A binder for this site on the FAD-binding FR-type domain-containing protein of Burkholderia territorii faced a mixed chemical problem. Long, positively charged side chains lay alongside nonpolar groups and exposed backbone, spread over strands, loops and a helix. Any polar group buried there would give up water and need a partner in return.

The target sequence was: MHARYEFIVRAWEALGPHIRRARLQPVGAAWPAFAAGQYLKVRGEDGRAACFSIASAPGSDTIELHIEAQAGSMTAPLLAQRHRDGLPIAVEMPFGACTLSGTRGPVLFVAGHSGFAQAKSLLDQLCIDAHASSAALLWSADADYEHANADALRRYTERLDFRYRSIRPDAPPEARSAALSEVLRQFQRDTPTGTVVVSGSRELTQAVLRHGLTVKSDMLPG

The starting design, a helical minibinder of 87 residues, was: NDDDEEFFKELLEFMEEFFEEYFKKFKEVVKSGGDEETREELIDYIEDQISDGFDLYMSQNDLDSEDLENLFKSYARLILARIKAVL

In silico complex, binder last:
């Protein structure tokens, strides 16, 4: 069940040339409930919803979003304006079933660029749960975006049994496909009952599904 | 055009995958004799899931297309007809 809330954009920060981090706080005293891995909707002036993964775990002192700000985007300018002017934004939340519910054993996160936001929420939650969890991340990220999240990656290495691999989004398609296959086969060998969480396009989700692993993704019916 | 045709096909496949999963549950409720309130709640749930899927697909692909919006509206009418056919 979702509801409408108002938030203040407390911070608006660059994570790379075309990606921003927004840090949101509720106008009221109560924080809206959500589970790690869920997303929210921001409605633009044209009434169209833009969906953003919540890049922080429940219980954090902020709701963090990662927002691709390519040319023609209506949401990035809106959030920048509301931040500058100190005006609230309207948000609908929570949405999505791609959470850790019912997930046992090691988790492999496969994230396409800003899909890292969803993976970050889930990894942050694993750190909070205080179990010696095993996790791996394959992230398709440009160097600036990876660097902007170096503190989070370091935290996962310190708090979890964590393996990390990145690949550039502009690498040749064959190299990207080979890296995905290699990581998936290794995971399948090491943890045959593990779960793969895919945070990315339907195309990426389908590519992972073809390997016969247990998959969670917002691009699958849940 | 050709690019639009590819998105049309992908969006239809995506929405149909979602609908078919929830439609199975709806048919079970109808067969079991579920009351009118339960049936209406499940129809609303199905419509919400398909609408949310559409929003997610459009947002993920950074799409702003009147043609794809019209495709979604046509599909929404189709799923209502398929639901009514079971009642």

Nothing was measured experimentally; all structures and binding effects were computed. Each variant was made from, and compared with, the best design so far, here called the parent.

At the outset, the binder's first helix lay against target Arg202 and the C-terminal loop from Met219 to Gly222. Its second helix reached that loop and the strands carrying target Lys41, Arg48 and Cys51.

A variant combining p.Phe8Lys, p.Glu10Asp, p.Asp52Asn and p.Asp64Asn was predicted to be the stronger binder, and it became the parent. Binder Asp10 formed a salt bridge with target Arg202, which the glutamate had only grazed. Asn52 replaced a salt bridge to target Lys41 with a hydrogen bond and still rested on target Phe95. Asn64 gave up the salt bridge to target Arg48, while position 8 had no lasting contact either way. The gain could not be assigned to any one mutation.

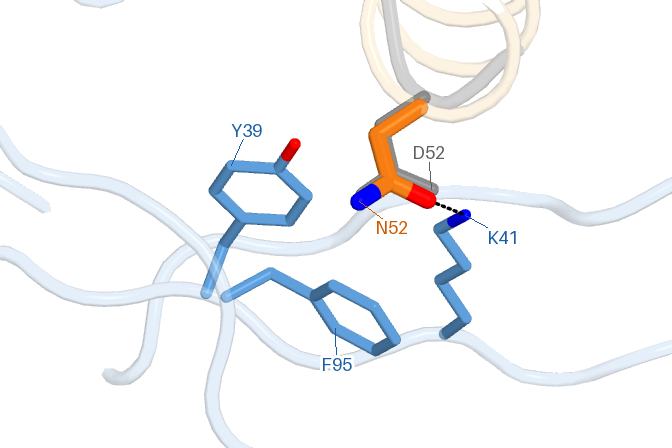
The p.Asp52Asn site is shown with the old side chain in gray, the new one in orange, and target Tyr39, Lys41 and Phe95 in blue. The close-ups each come from a single predicted structure, whose polar contacts are dashed; the text counts only contacts that most of the models share.

For p.Asp10Glu, p.Glu17Gln, p.Tyr22Pro and p.Asn52Asp together, the prediction was far worse. Binder positions 10 and 17 both lost their salt bridges to target Arg202, although Asp52 regained one to target Lys41. Elsewhere, binder Glu21 left target Pro221, and Asp55 left target Arg43 and Ala49. Proline, lacking a backbone NH, may also have disturbed the first helix.

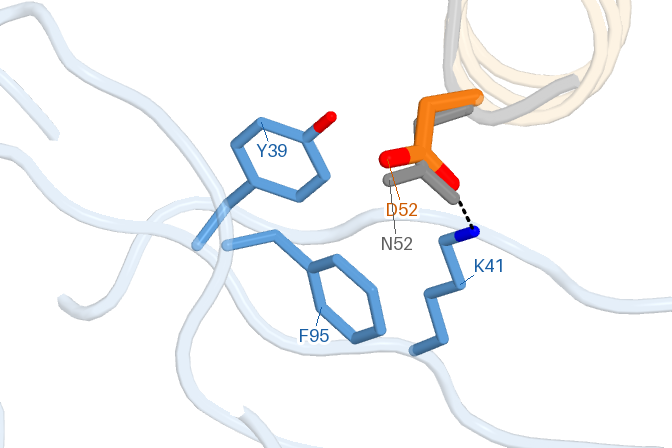
The p.Asn52Asp mutation is shown with target Tyr39, Lys41 and Phe95.

The mutation p.Gln60His left the binder's modelled hold on the target looser. Like glutamine, histidine hydrogen-bonded to the backbone of target Gly200 and lay against Gly200 and Met219, so the contacts did not explain the loss.

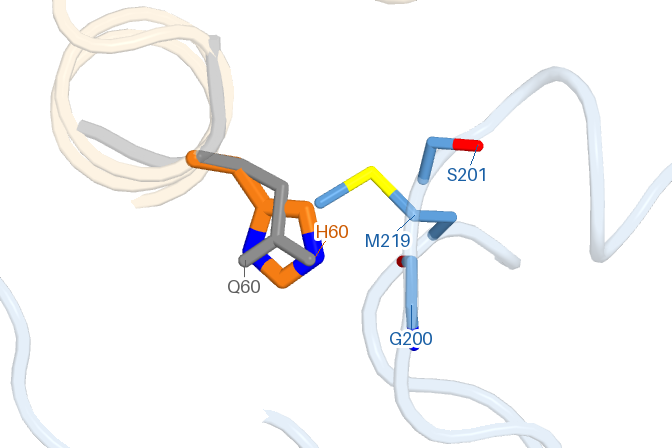
The p.Gln60His mutation is shown beside target Gly200, Ser201 and Met219.

Bearing p.Phe18Leu, p.Phe54Met, p.Gln60Leu and p.Asn64Thr, the binder was predicted to bind much less strongly, and no reliable placement emerged. In the parent, Phe18 had covered target Met219, Leu220 and Pro221, whereas Phe54 and Asn64 only brushed target Arg48. Leucines could supply neither the ring at 18 nor the side-chain hydrogen bond at 60, though either explanation remained conjecture.

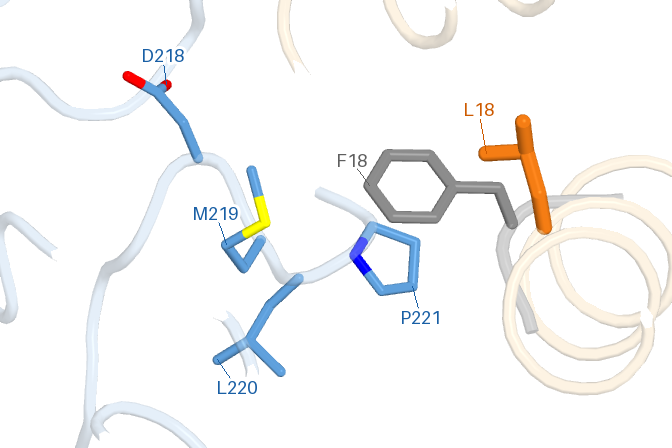
The p.Phe18Leu mutation, overlaid on the parent's pose, is shown with target Asp218 through Pro221.

The combination of p.Asp10Trp, p.Tyr22Gln, p.Tyr57Trp and p.Gln60Val appeared in the calculations to impair binding severely. The binder's position became too uncertain to read new contacts. It had lost the carboxylate that paired with target Arg202 and the amide that bonded to target Gly200, along with two tyrosines at the edge of the target's C-terminal loop.

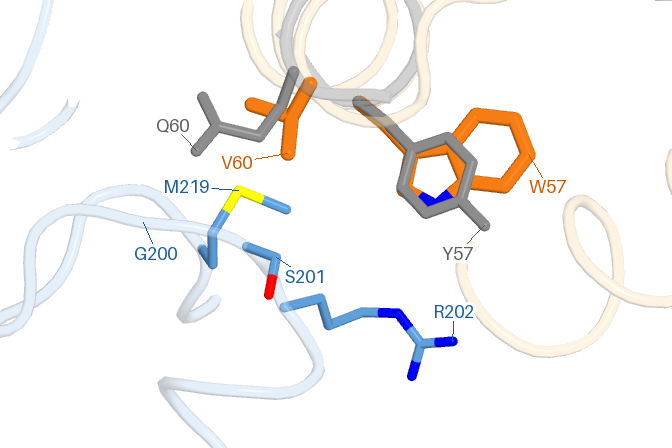
The p.Gln60Val and p.Tyr57Trp mutations are shown with target Gly200, Ser201, Arg202 and Met219.

Once p.Phe18Tyr was made, the predicted interaction was badly undermined. The binder's ring stayed on target Leu220 and Pro221 but lost Met219. Since only a hydroxyl had been added, I inferred that this largely nonpolar spot accommodated it poorly, perhaps shifting the ring.

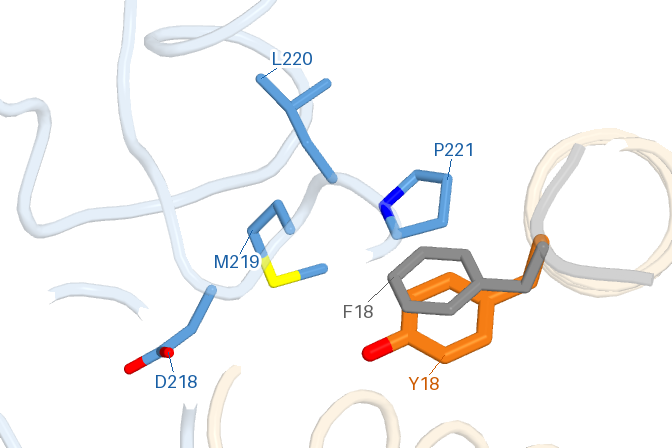
The p.Phe18Tyr mutation is shown against target Asp218, Met219, Leu220 and Pro221.

The variant with p.Glu13Leu, p.Phe18Leu, p.Asn52Met and p.Asp55Leu was computed to be a much weaker binder, with no dependable docking arrangement. In the parent, Glu13 had paired with target Arg202, Asn52 with target Lys41, and Asp55 with both Lys41 and Arg43. Hydrocarbon and thioether side chains could not replace those bonds, but the simultaneous loss of binder Phe18 left the cause unresolved.

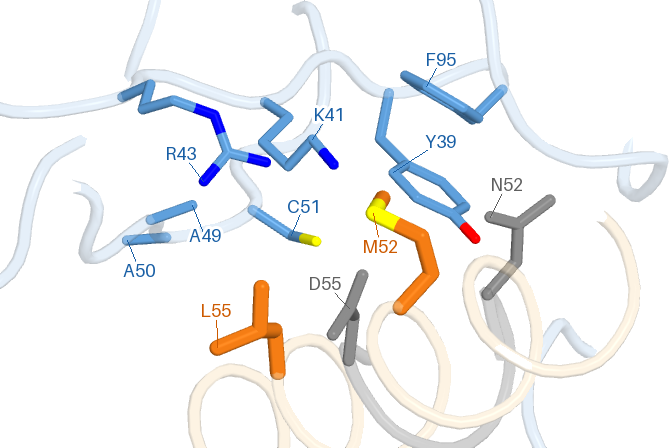
The p.Asp55Leu and p.Asn52Met mutations are shown with target residues including Lys41, Arg43 and Phe95.

The computed verdict on p.Met58Asp was much worse. Binder Met58 had scarcely reached target Arg48, and aspartate formed a salt bridge to it, so the contacts offered no explanation. Possibly methionine supported the binder's own structure, as aspartate is a poorer helix former and cannot contribute to a nonpolar core.

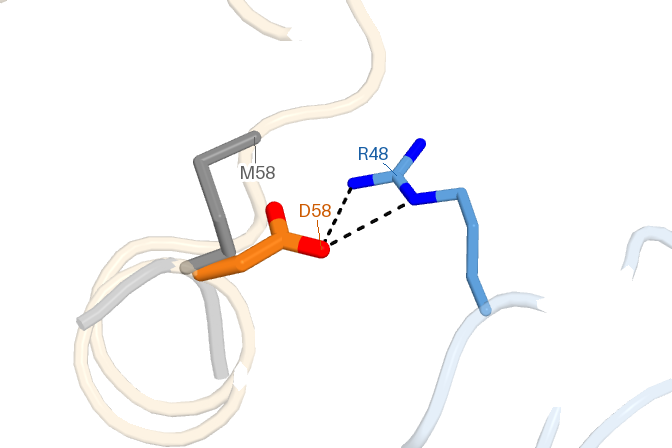
The p.Met58Asp mutation is shown with target Arg48.

With p.Leu56Val, the predicted grip loosened. Binder Leu56 had nestled among target Tyr39, Cys51, Asp218 and Met219, spanning the strands and the C-terminal loop. Valine kept only Tyr39 and Met219, suggesting that it was too short to fill the space. Binder Asp55 also lost its salt bridge to target Arg43, while Tyr22 settled onto target Pro221.

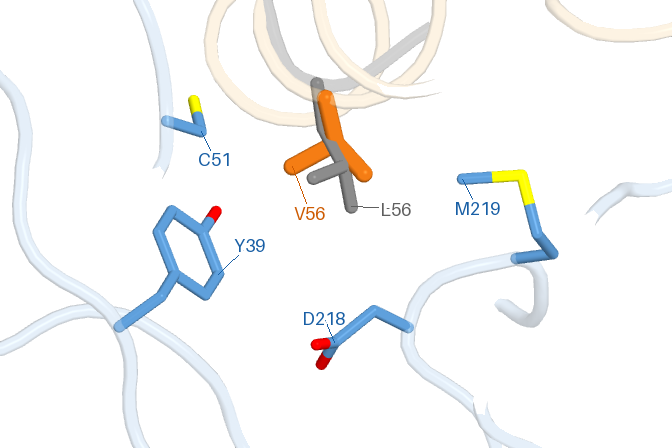
The p.Leu56Val mutation is shown among target Tyr39, Cys51, Asp218 and Met219.

Carrying p.Phe18Met, p.Glu21Leu, p.Leu56Glu and p.Ser59Asp, the binder was expected to bind far less strongly and could not be placed with confidence. Binder Phe18 and Glu21 had both rested on target Pro221, and Ser59 had hydrogen-bonded to the backbone of target Cys51. Introducing acids at the closely packed positions 56 and 59, the former beside target Asp218, was plausibly costly, although neither was tested alone.

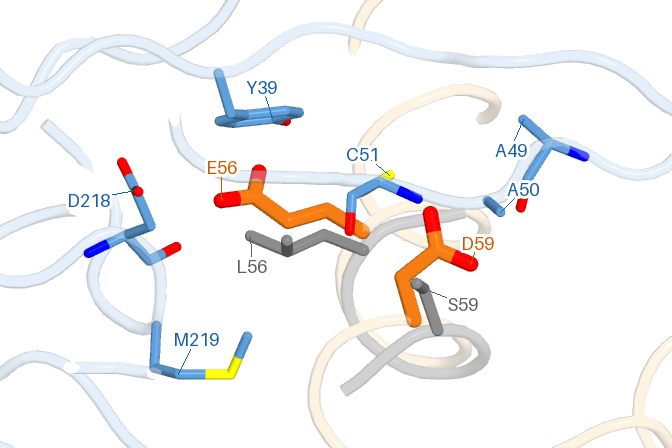
The p.Leu56Glu and p.Ser59Asp mutations, overlaid on the parent's pose, are shown with target residues including Tyr39, Cys51 and Asp218.

The mutation p.Glu69Asp appeared to improve modelled binding, and this variant became the parent. In the binder's third helix, Glu69 had made only glancing contact with target Arg48, whereas Asp69 formed a salt bridge. The charge was unchanged, so the shorter side chain presumably positioned it better. Binder Tyr22 also gained contact with target Pro221.

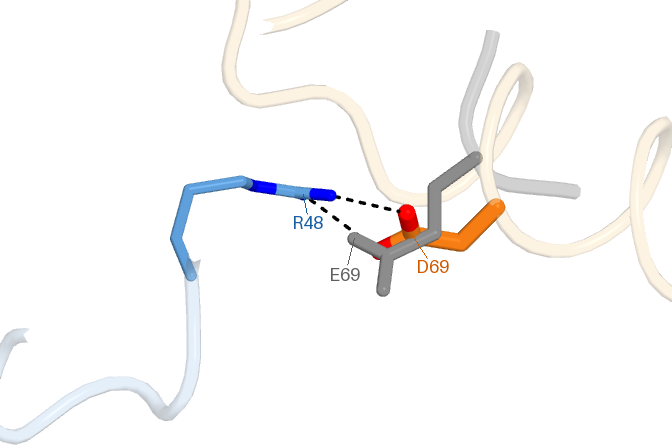
The p.Glu69Asp mutation is shown with target Arg48.

After p.Glu17Val, the predicted interaction was essentially preserved, and the parent was kept. The binder traded a salt bridge with target Arg202 for nonpolar contact with target Pro221. That exchange may have been affordable because binder Asp10 and Glu13 also served the arginine.

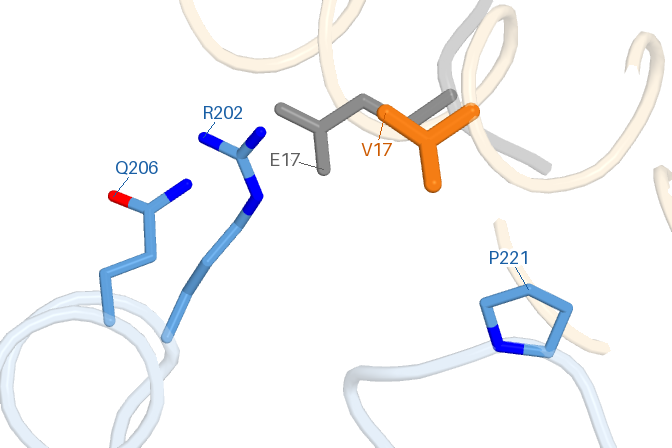
The p.Glu17Val mutation is shown with target Arg202, Gln206 and Pro221.

The p.Phe18Trp variant was predicted to be neither appreciably stronger nor weaker, and was not carried forward. Tryptophan covered target Met219, Leu220 and Pro221 just as phenylalanine had. Tolerance of this larger ring suggested that tyrosine's difficulty lay in its hydroxyl rather than its bulk.

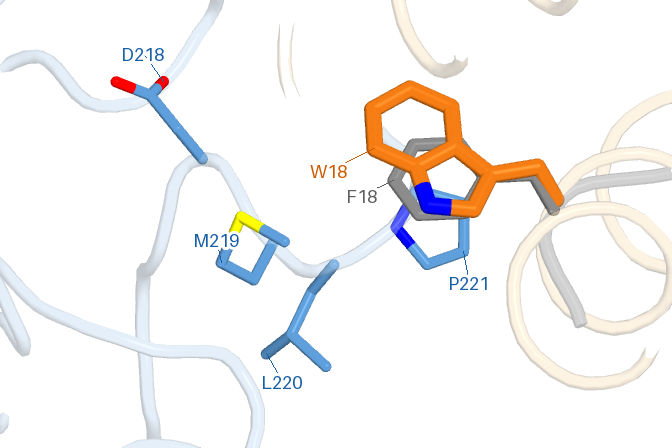
The p.Phe18Trp mutation is shown against target Asp218, Met219, Leu220 and Pro221.

As for p.Phe14Arg, the prediction was far worse. Binder Phe14 had lain against target Arg202 and Met219. Arginine kept Met219 and hydrogen-bonded to its backbone, and binder Lys25 gained a bond to the backbone of target Gly222, but the Arg202 contact vanished. Replacing an aromatic face with a positive charge next to another arginine probably outweighed those new bonds.

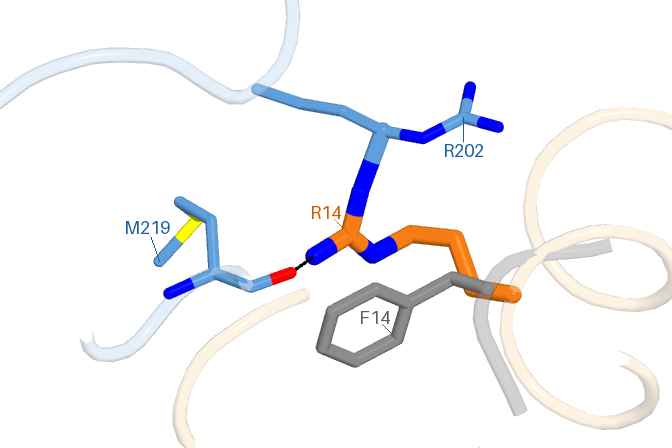
The p.Phe14Arg mutation is shown with target Arg202 and Met219.

The mutation p.Glu17Asp left the computed hold about as it was, and the parent stood. The shorter acid still formed the salt bridge with target Arg202, further evidence that binder position 17 was permissive.

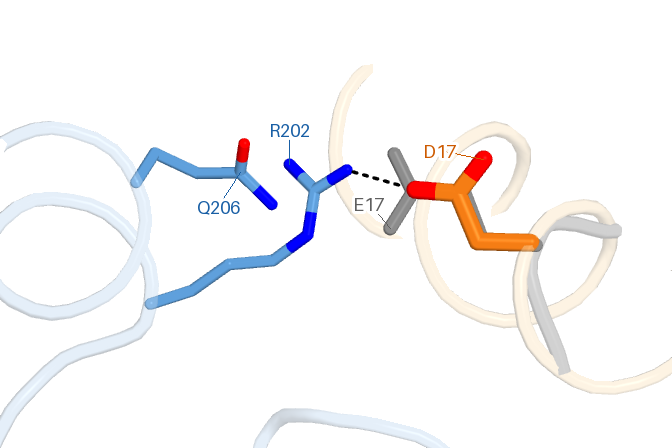
The p.Glu17Asp mutation is shown with target Arg202 and Gln206.

Bearing p.Tyr57Trp alone, the binder was predicted to bind less strongly. Its Tyr57 had no persistent target contact, tryptophan merely skimmed target Met219, and binder Asn64 gained packing against target Arg48. None of this accounted for the decline, which may have arisen within the binder.

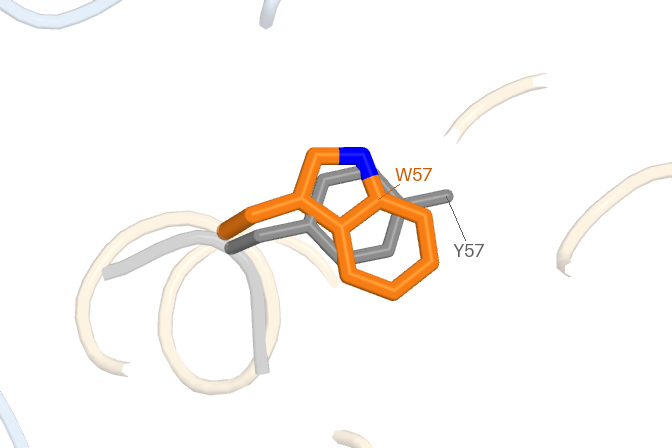
The p.Tyr57Trp mutation is shown with no target residue near enough to be drawn.

In the model, p.Gln60Ser appeared to impair binding. Binder Gln60 had rested on target Met219 in this parent, and the short serine hardly reached it. The lost packing was the likely cost, despite added contact between binder Asn64 and target Arg48.

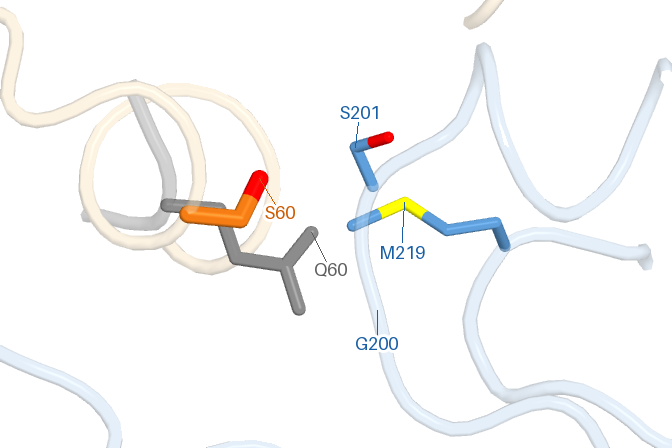
The p.Gln60Ser mutation is shown beside target Gly200, Ser201 and Met219.

Once p.Gln60Arg was made, the predicted interaction was weakened. Arginine formed a salt bridge with target Asp218 but abandoned Met219, and binder Tyr22 slipped off target Pro221. Because histidine had also fallen short while touching Met219, glutamine's particular shape and polarity seemed to matter beyond that contact.

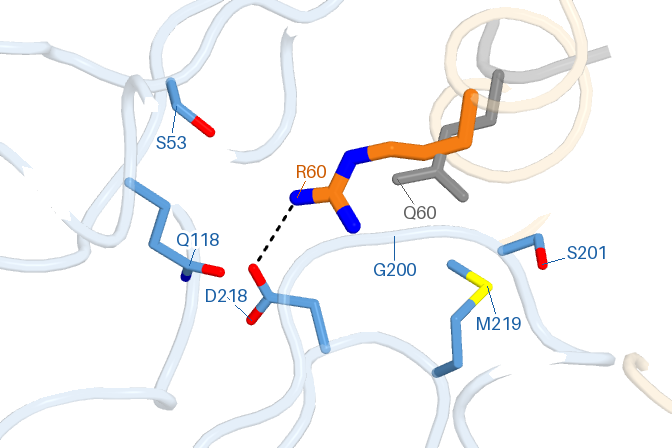
The p.Gln60Arg mutation is shown with target residues including Gly200, Asp218 and Met219.

The best design overall carried p.Phe8Lys, p.Glu10Asp, p.Asp52Asn, p.Asp64Asn and p.Glu69Asp. It was predicted to bind far better than the starting design, with a confidently modelled interface.

Its sequence was: NDDDEEFKKDLLEFMEEFFEEYFKKFKEVVKSGGDEETREELIDYIEDQISNGFDLYMSQNDLNSEDLDNLFKSYARLILARIKAVL

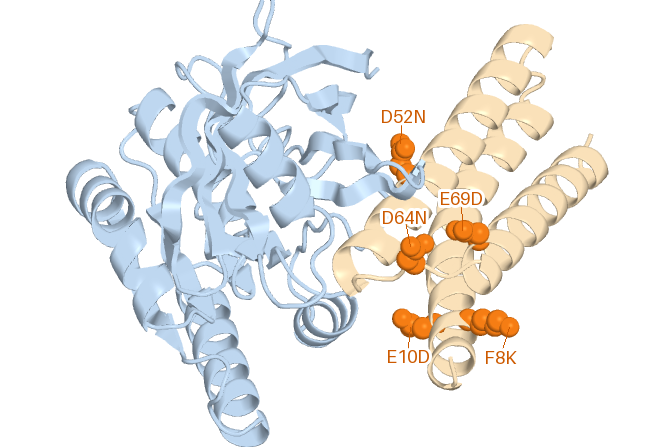
The final complex is shown with the target in pale blue, the binder in pale orange, and side chains differing from the start as orange spheres.

Taken together, the predictions favored a nonpolar center around target Met219: binder Phe14, phenylalanine or tryptophan at 18, and Leu56 reaching across to the strands. Glutamine was preferred at binder position 60, and Ser59 anchored the preferred model to the backbone of target Cys51.

Around that center, the favored design met the target's positive charges with polar partners. Binder Asp10 and Glu13 faced Arg202, with position 17 accepting either acid or valine; Asn52 and Asp55 faced Lys41, with Asp55 also reaching Arg43; and Asn64 and Asp69 faced Arg48. Of these, only Asp69 was shown to help in isolation.

The predictions argued against arginine at binder position 14, tyrosine at 18, shortening 56 to valine, tryptophan at 57 and aspartate at 58. A new salt bridge did not by itself make a better design, and those gained at 58 and 60 came with weaker predicted binding.